Side-chain changes in a minibinder against a DUF1870 family protein

An aspartate on an exposed helix stood out in this site on a DUF1870 family protein from Mobiluncus mulieris. Its negative charge lay among hydrophobic side chains, near a strand with an open backbone edge. The structures and binding outcomes described here were computer predictions, and none was measured.

Target sequence: MTGAEFRLKRRTLGLSIEEFAERLKVNLRTVRRWENGEWEIPPNAIAFLDNLWQKNIEKANIVLDRLDSIATEQGKDPETVVLHTYRTRKGHYEADPGQTWSEHTSAIGIIAIALELYGYPFTVEYVENPELTREDEGEHPCGN

Starting minibinder, 68 residues: REERRKRRLAELESMTPEERKEFAALKQEIAKLGITAKAGGKTIDFAELAQMTPDEFKQSLVDAARAQ

This is the structural model for those sequences.
Amino acid sequence: MTGAEFRLKRRTLGLSIEEFAERLKVNLRTVRRWENGEWEIPPNAIAFLDNLWQKNIEKANIVLDRLDSIATEQGKDPETVVLHTYRTRKGHYEADPGQTWSEHTSAIGIIAIALELYGYPFTVEYVENPELTREDEGEHPCGN
Amino acid sequence: REERRKRRLAELESMTPEERKEFAALKQEIAKLGITAKAGGKTIDFAELAQMTPDEFKQSLVDAARAQ
């Protein structure tokens, strides 16, 4: 695996150099040197990255499998698939602290590309207050 | 689409016990993503994948292939 390929895959998965270095318990500069082609990438770093890469591919496959079943059962494709992202890092962390905000967004993006390639229409919505009221100057917004 | 489904059925039928565990874990991860589909006038929530066994998921693909 070249340094350029390593950098491409890491960035596609939504992992900063800092986050990736932390998970592998290496210095940030070590990851930078791997990606610049200055140092040989160790097999365990390649395996960690490839495992994350393959997991995201398989998640997209499972989503497509389910959509294929729904479309066949109903005799037509779904009207739309709805994907969700978070407005803020805090909003994501409260819902899923085991993954970073960038990782979640990237996972959704990989699935969105798969949907496009296989002809499934989709839209993206925010989880947090998907419809913010513009009537905040109104007399009684829902104050409950 | 049909060619993809045939490939997936073969892969699902040949899973090892370790692969089955990983497959179930991935369905749990998908369930956390909040994916839904609007189909046939109703909303289908992909969180239901967390409740499907690998065999139930495979059977849904077989049933879909039969409806062709």

At the start, R4 and R8 in the binder's first helix formed salt bridges with that aspartate, target D65. The second helix lay against target K59 and I62, while binder residues 36 to 38 paired with the backbone of the target strand. F46 in the third helix packed against target V63, R66, L67 and I70, and the fourth helix ran past target D65, S69 and T72. Each design was made from the current lead and compared with it.

L12Y/I30V, in the first and second helices, improved predicted binding and became the current lead. Binder L12 had made no steady contact, whereas the tyrosine lay against target D65 and hydrogen-bonded to it. The smaller valine kept target K59 and I62 but let go of V63. The new polar contact or an easier fit between helices could have helped, but this design did not separate them.

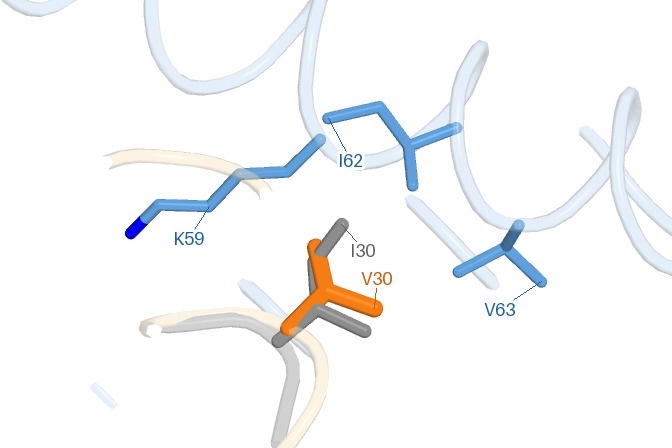
Binder I30V near target K59, I62 and V63, with the old side chain gray, the new one orange and target residues blue. Each close-up shows one of several predicted models, with close polar atoms joined by dashes; the text goes by what most predictions agree on, which may be fewer bonds.

G40A, in the loop after the binder's first strand, left predicted binding about the same and was not kept. Glycine and alanine both hydrogen-bonded to target E79 through their backbone, so the methyl group apparently fitted without adding anything.

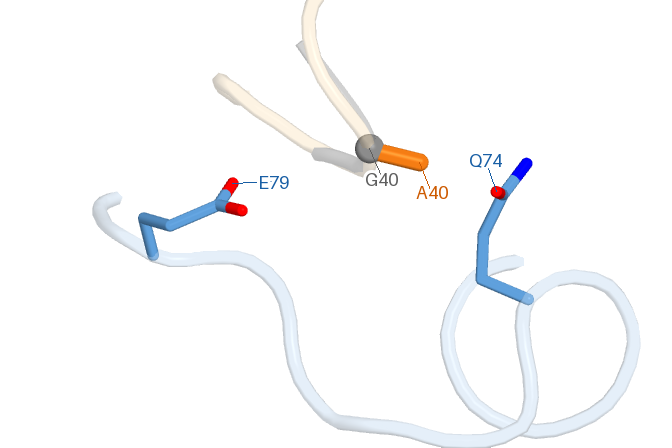
Binder G40A beside target Q74 and E79.

With Y12R/A39R, predicted affinity fell sharply, and the lead stood. In the first helix, R12 traded the tyrosine's contacts with target D65 for a salt bridge to E58. In the first strand, R39 hydrogen-bonded to target Q74 but lost alanine's packing on P78 and its backbone bond to E79. A long side chain may have disturbed the strand's close fit, although either change could have been responsible.

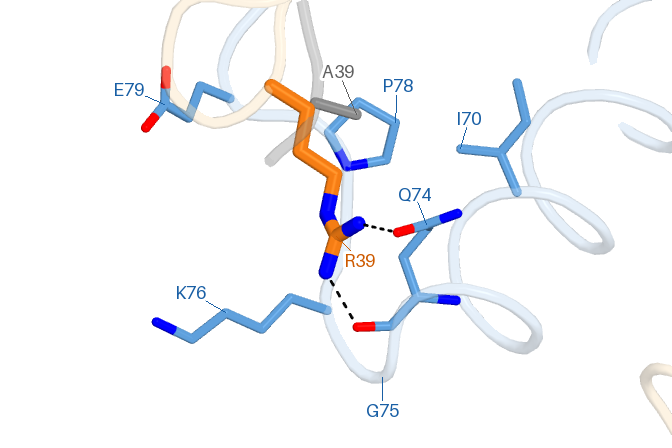
Binder A39R among target Q74, P78 and E79.

T36R/K38F, both in the first strand, made little difference to predicted binding and was set aside. The backbone bonds to target V82, E79 and T80 survived. The phenylalanine added packing on target V82, while binder A37 lost touch with target P78. Strands pair through their main chains, which probably explained the tolerance for such different side chains.

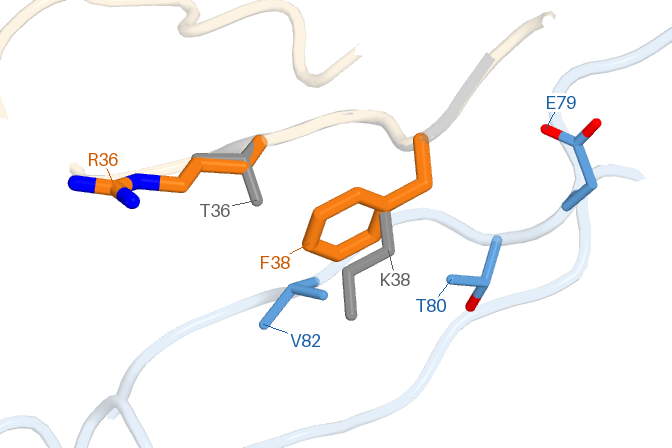
Binder T36R/K38F along target E79, T80 and V82.

V30Q/G34K, in the second helix and the following loop, was predicted to impair binding greatly and was dropped. Glutamine kept target K59 but lost I62. Lysine added packing and a backbone bond with target H84, yet the design still suffered. A polar group may have been a poor replacement for valine beside a hydrophobic surface, or the loop may have needed glycine's backbone freedom.

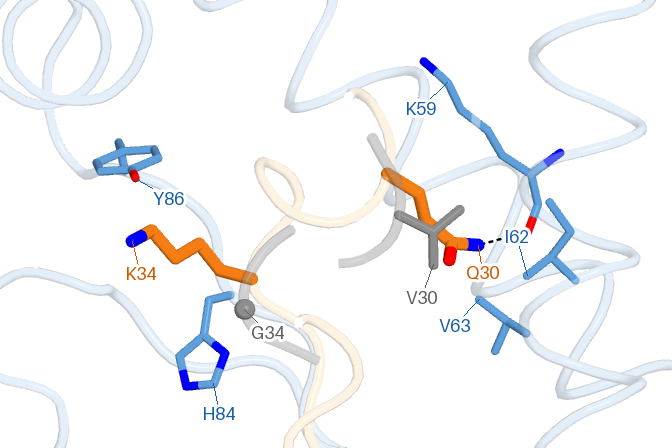
Binder V30Q/G34K near target K59, I62 and H84.

I35Y, just before the first strand, reduced predicted binding, so isoleucine stayed. It had packed against target L83, and tyrosine reached V63 and I111 as well. However, binder F46 lost contact with target I70, suggesting that the larger ring made room for itself at the expense of nearby packing.

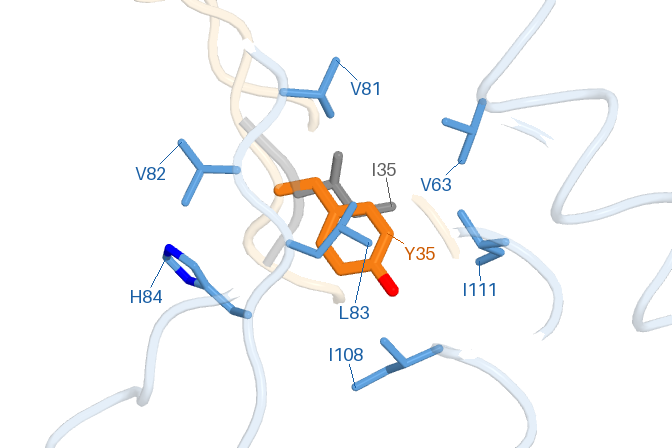
Binder I35Y among target V63, L83 and I111.

Y12L/K38T, which restored the original leucine and altered the first strand, left predicted affinity essentially level and was not adopted. Leucine only grazed target D65, and threonine kept the strand's backbone bonds without packing on target T80. The tyrosine therefore seemed dispensable. This pointed toward I30V as the source of the earlier gain, though the accompanying K38T left that uncertain.

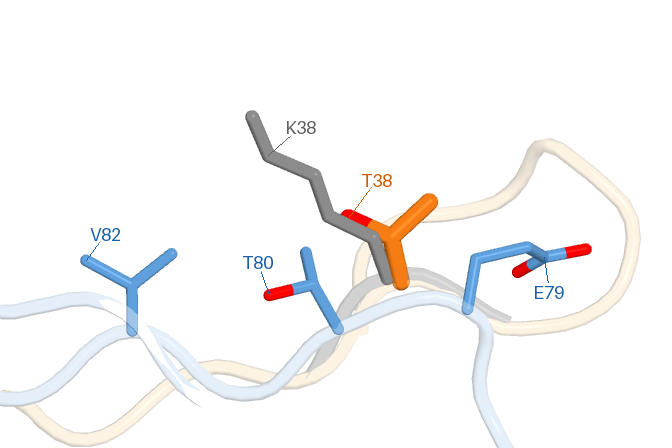
Binder K38T beside target E79, T80 and V82.

R1K/A64L, at the N terminus and in the fourth helix, lowered predicted affinity and was discarded. Lysine preserved the salt bridge to target D77 but lost arginine's hydrogen bond to the backbone of target Y118. Leucine packed on target D68 and T72, where alanine had met S69 and T72, and binder S60 lost its backbone bond to target S69. The added bulk may have shifted the fourth helix, but neither change was tried alone.

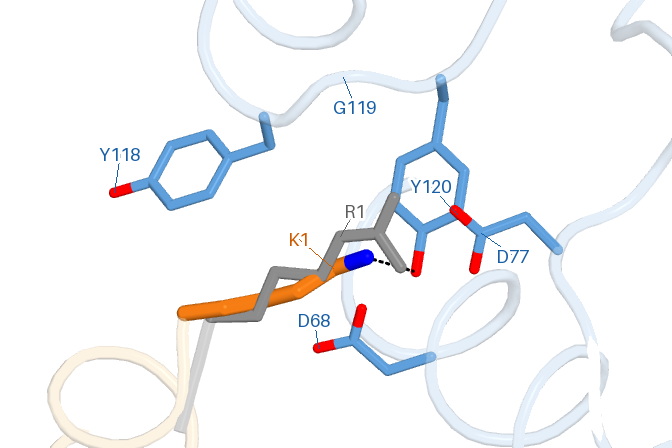
Binder R1K near target D77, Y118 and Y120.

A37M/E48I, in the first strand and third helix, brought a large fall in predicted affinity and was not kept. Binder position 48 hardly touched target R66 with either side chain. Methionine left alanine's contact with target P78 for L67, I70 and E79. Meanwhile, binder K38 lost its backbone bond and packing with target T80, and binder A39 lost target P78. The likeliest reading was that methionine pried the paired strands apart, though a cost from E48I could not be excluded.

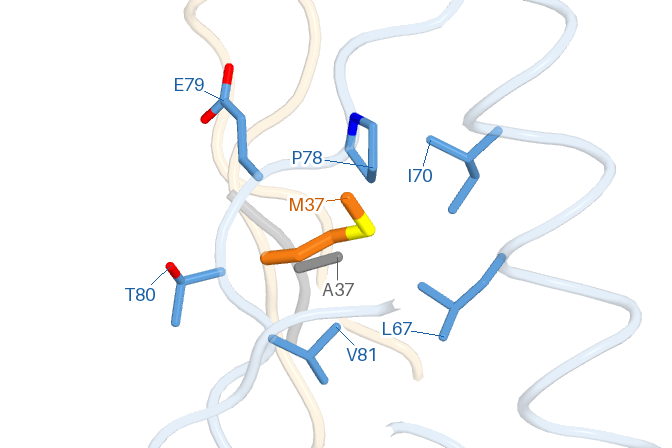
Binder A37M among target L67, I70, P78, E79 and T80.

With G40T/S60L, predicted binding was roughly unchanged, so the lead remained. In the loop, threonine exchanged a backbone bond to target E79 for a hydrogen bond to Q74. In the fourth helix, leucine gave up serine's hydrogen bonds with target S69 and packed on R66. Gains and losses may have cancelled.

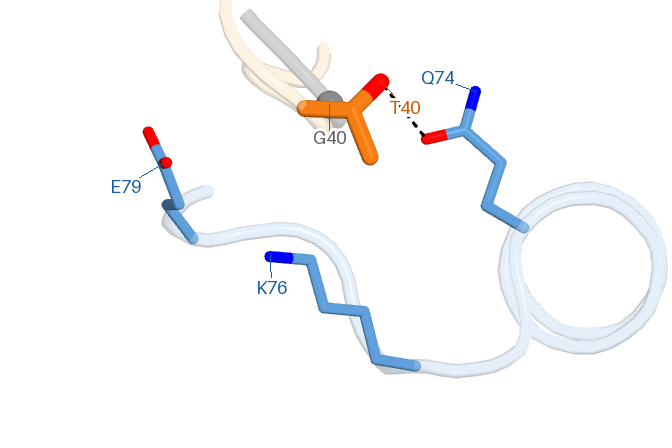
Binder G40T near target Q74, K76 and E79.

R4H/S60A, in the first and fourth helices, had little effect on predicted binding and was passed over. Histidine kept the packing on target L64 and Y118, but replaced the salt bridges to D65 and D68 with a hydrogen bond to D65. Alanine retained only the backbone bond to target S69. Binder R5 picked up a salt bridge to target D68, perhaps compensating for its neighbor.

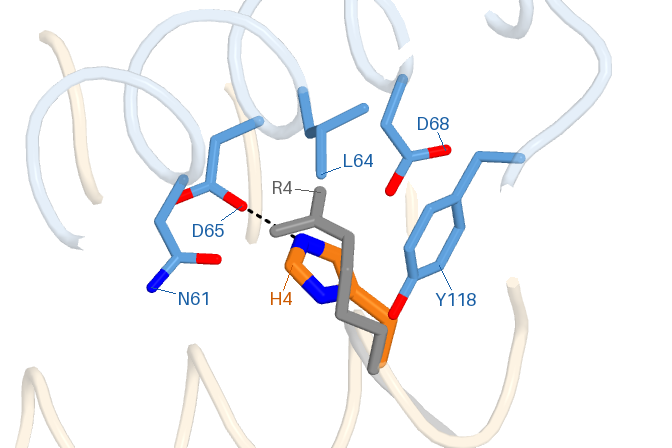
Binder R4H among target L64, D65, D68 and Y118.

After I44T, in the second strand, predicted affinity held steady and the lead did not change. Threonine packed against target I70 as isoleucine had, so a smaller branched side chain seemed sufficient there.

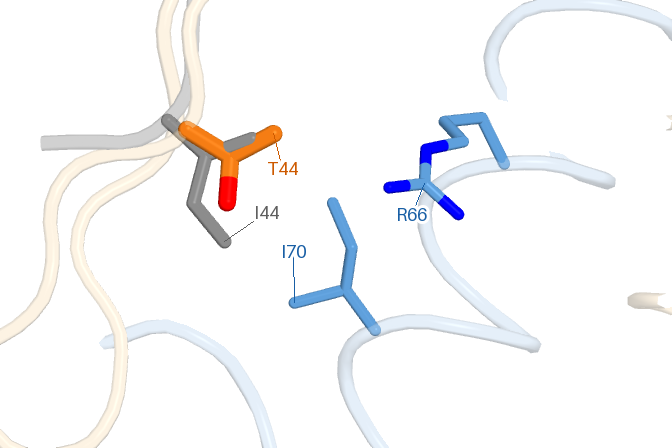
Binder I44T beside target R66 and I70.

R1A left predicted binding much as it was and was not carried forward. Alanine lost the salt bridge to target D77, the hydrogen bond to Y118 and the packing on Y120, while binder R5 gained a salt bridge to target D68. Contacts at a flexible chain end often contribute little. This tolerance also made A64L the likelier cause of the loss with R1K/A64L.

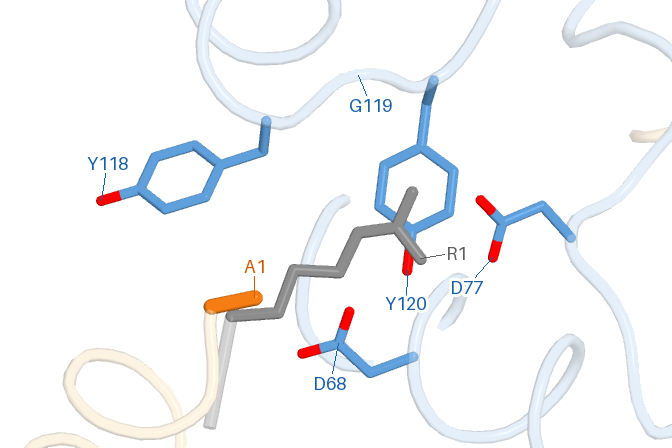
Binder R1A near target D77, Y118 and Y120.

K38D reversed a charge on the first strand with no clear effect on predicted binding, and lysine was retained. Aspartate made the same backbone bonds to target E79 and T80 and still packed on T80, suggesting that charge mattered little here.

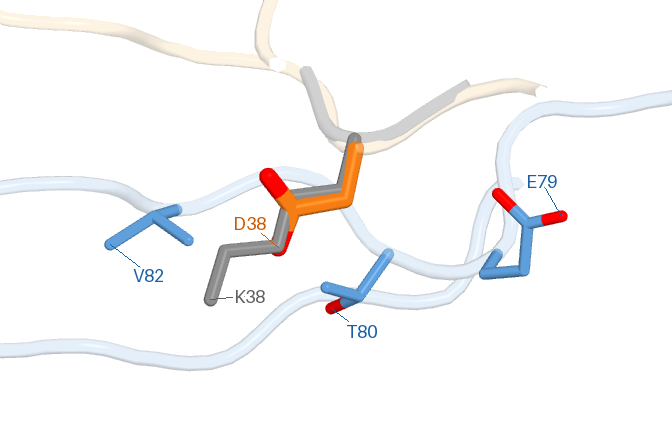
Binder K38D along target E79, T80 and V82.

With K38H, predicted binding was again about unchanged, and the lead stayed in place. Histidine preserved lysine's contacts with target E79 and T80, as expected of a position that worked mainly through its backbone.

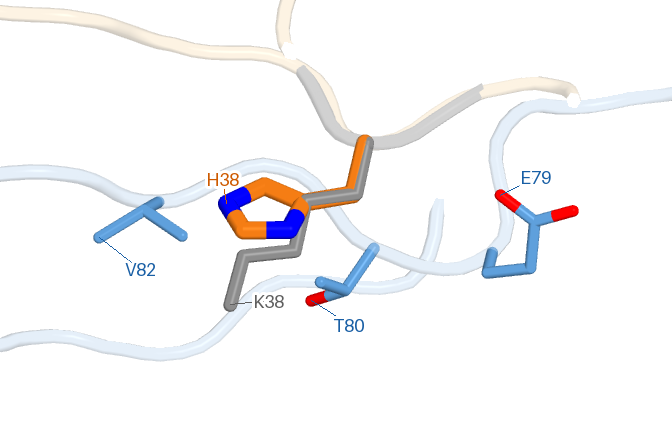
Binder K38H along target E79, T80 and V82.

With S60M, in the fourth helix, predicted affinity rose, and this design became the current lead. Serine had hydrogen-bonded to target S69, whereas methionine lay across D65, R66 and S69. Even charged and polar residues have carbon atoms to pack against, and a long, flexible side chain probably covered them well. Leucine here had reached only target R66, in a paired design with no gain. Binder Y12 lost its hydrogen bond to target D65, another sign that this bond was not essential.

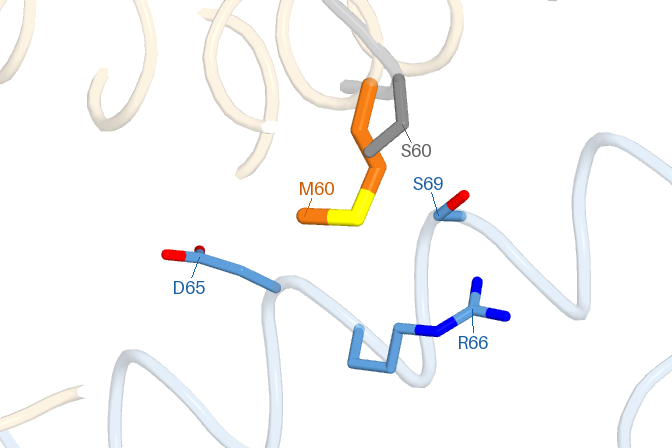
Binder S60M beside target D65, R66 and S69.

K38D, repeated on the lead carrying M60, left predicted affinity about level and was not kept. The backbone bonds to target E79 and T80 and the packing on T80 persisted, so the tolerance held in this background too.

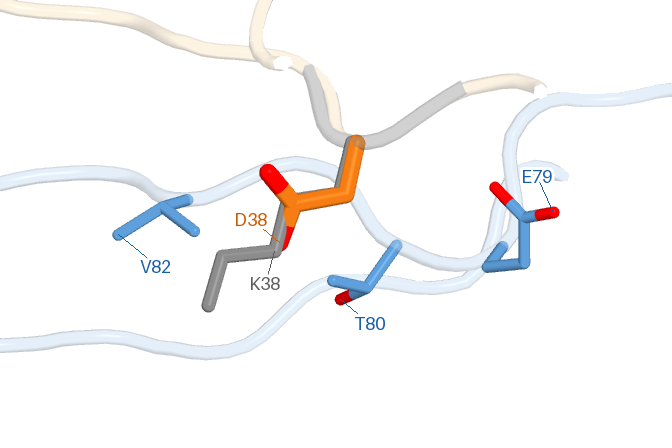
Binder K38D near target E79, T80 and V82.

E22Q/L61Y, in the second and fourth helices, was predicted to impair binding and was dropped. Binder position 22 had no lasting target contact before or after. Tyrosine kept leucine's packing on target D65 and added a hydrogen bond, while binder R5 lost target T72 and binder I35 lost target V63. These contacts did not clearly explain the decline.

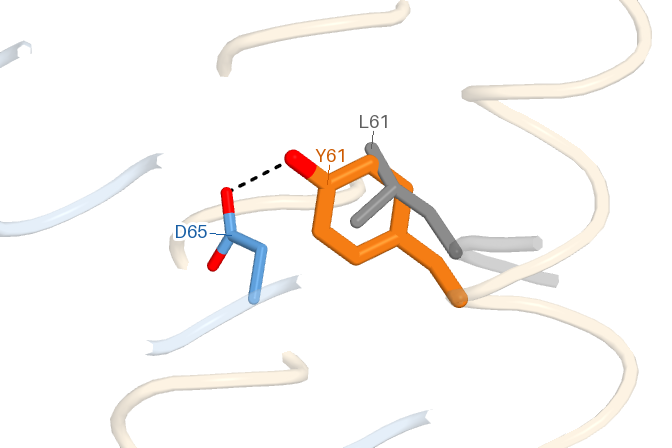
Binder L61Y beside target D65.

The best design overall carried L12Y/I30V/S60M. Its predicted binding was greatly improved over the start, and its interface was modelled with confidence.

Final sequence: REERRKRRLAEYESMTPEERKEFAALKQEVAKLGITAKAGGKTIDFAELAQMTPDEFKQMLVDAARAQ

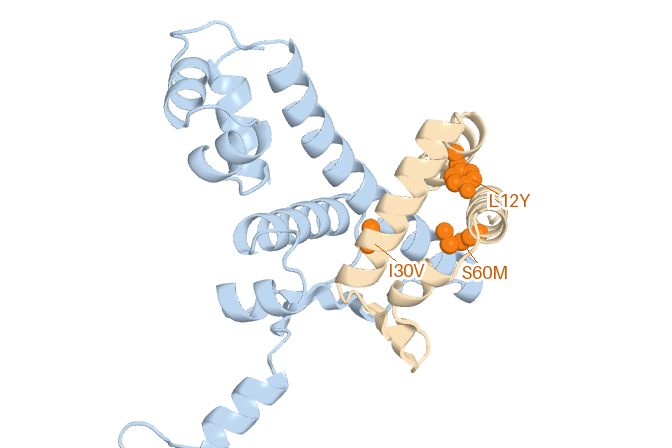
The final complex, with the target pale blue, the binder pale orange and the side chains of L12Y/I30V/S60M as orange spheres.

Taken together, the predictions favored a binder that covered the target helix and paired closely with the adjoining strand. Along the helix, they favored methionine at binder position 60, across target D65, R66 and S69, and probably a compact hydrophobic residue such as valine at 30, against target K59 and I62. Binder F23, L26 and F46 supplied further packing, and R8 bridged target E58 and D65, though none of these was varied. Binder positions 1, 4, 12 and 44 each accepted a replacement with little predicted cost.

Along the strand, the predictions favored intact backbone bonds to target E79, T80 and V82, with a wide choice of side chain at binder position 38 and some freedom at 36 and 40. They preferred isoleucine to tyrosine at 35. Less certainly, because the evidence came from paired changes, they favored keeping binder G34, A37, A39, L61 and A64, and avoiding glutamine at 30. The main thing to avoid was added bulk at small, closely fitted positions, where new contacts repeatedly came with weaker predicted binding.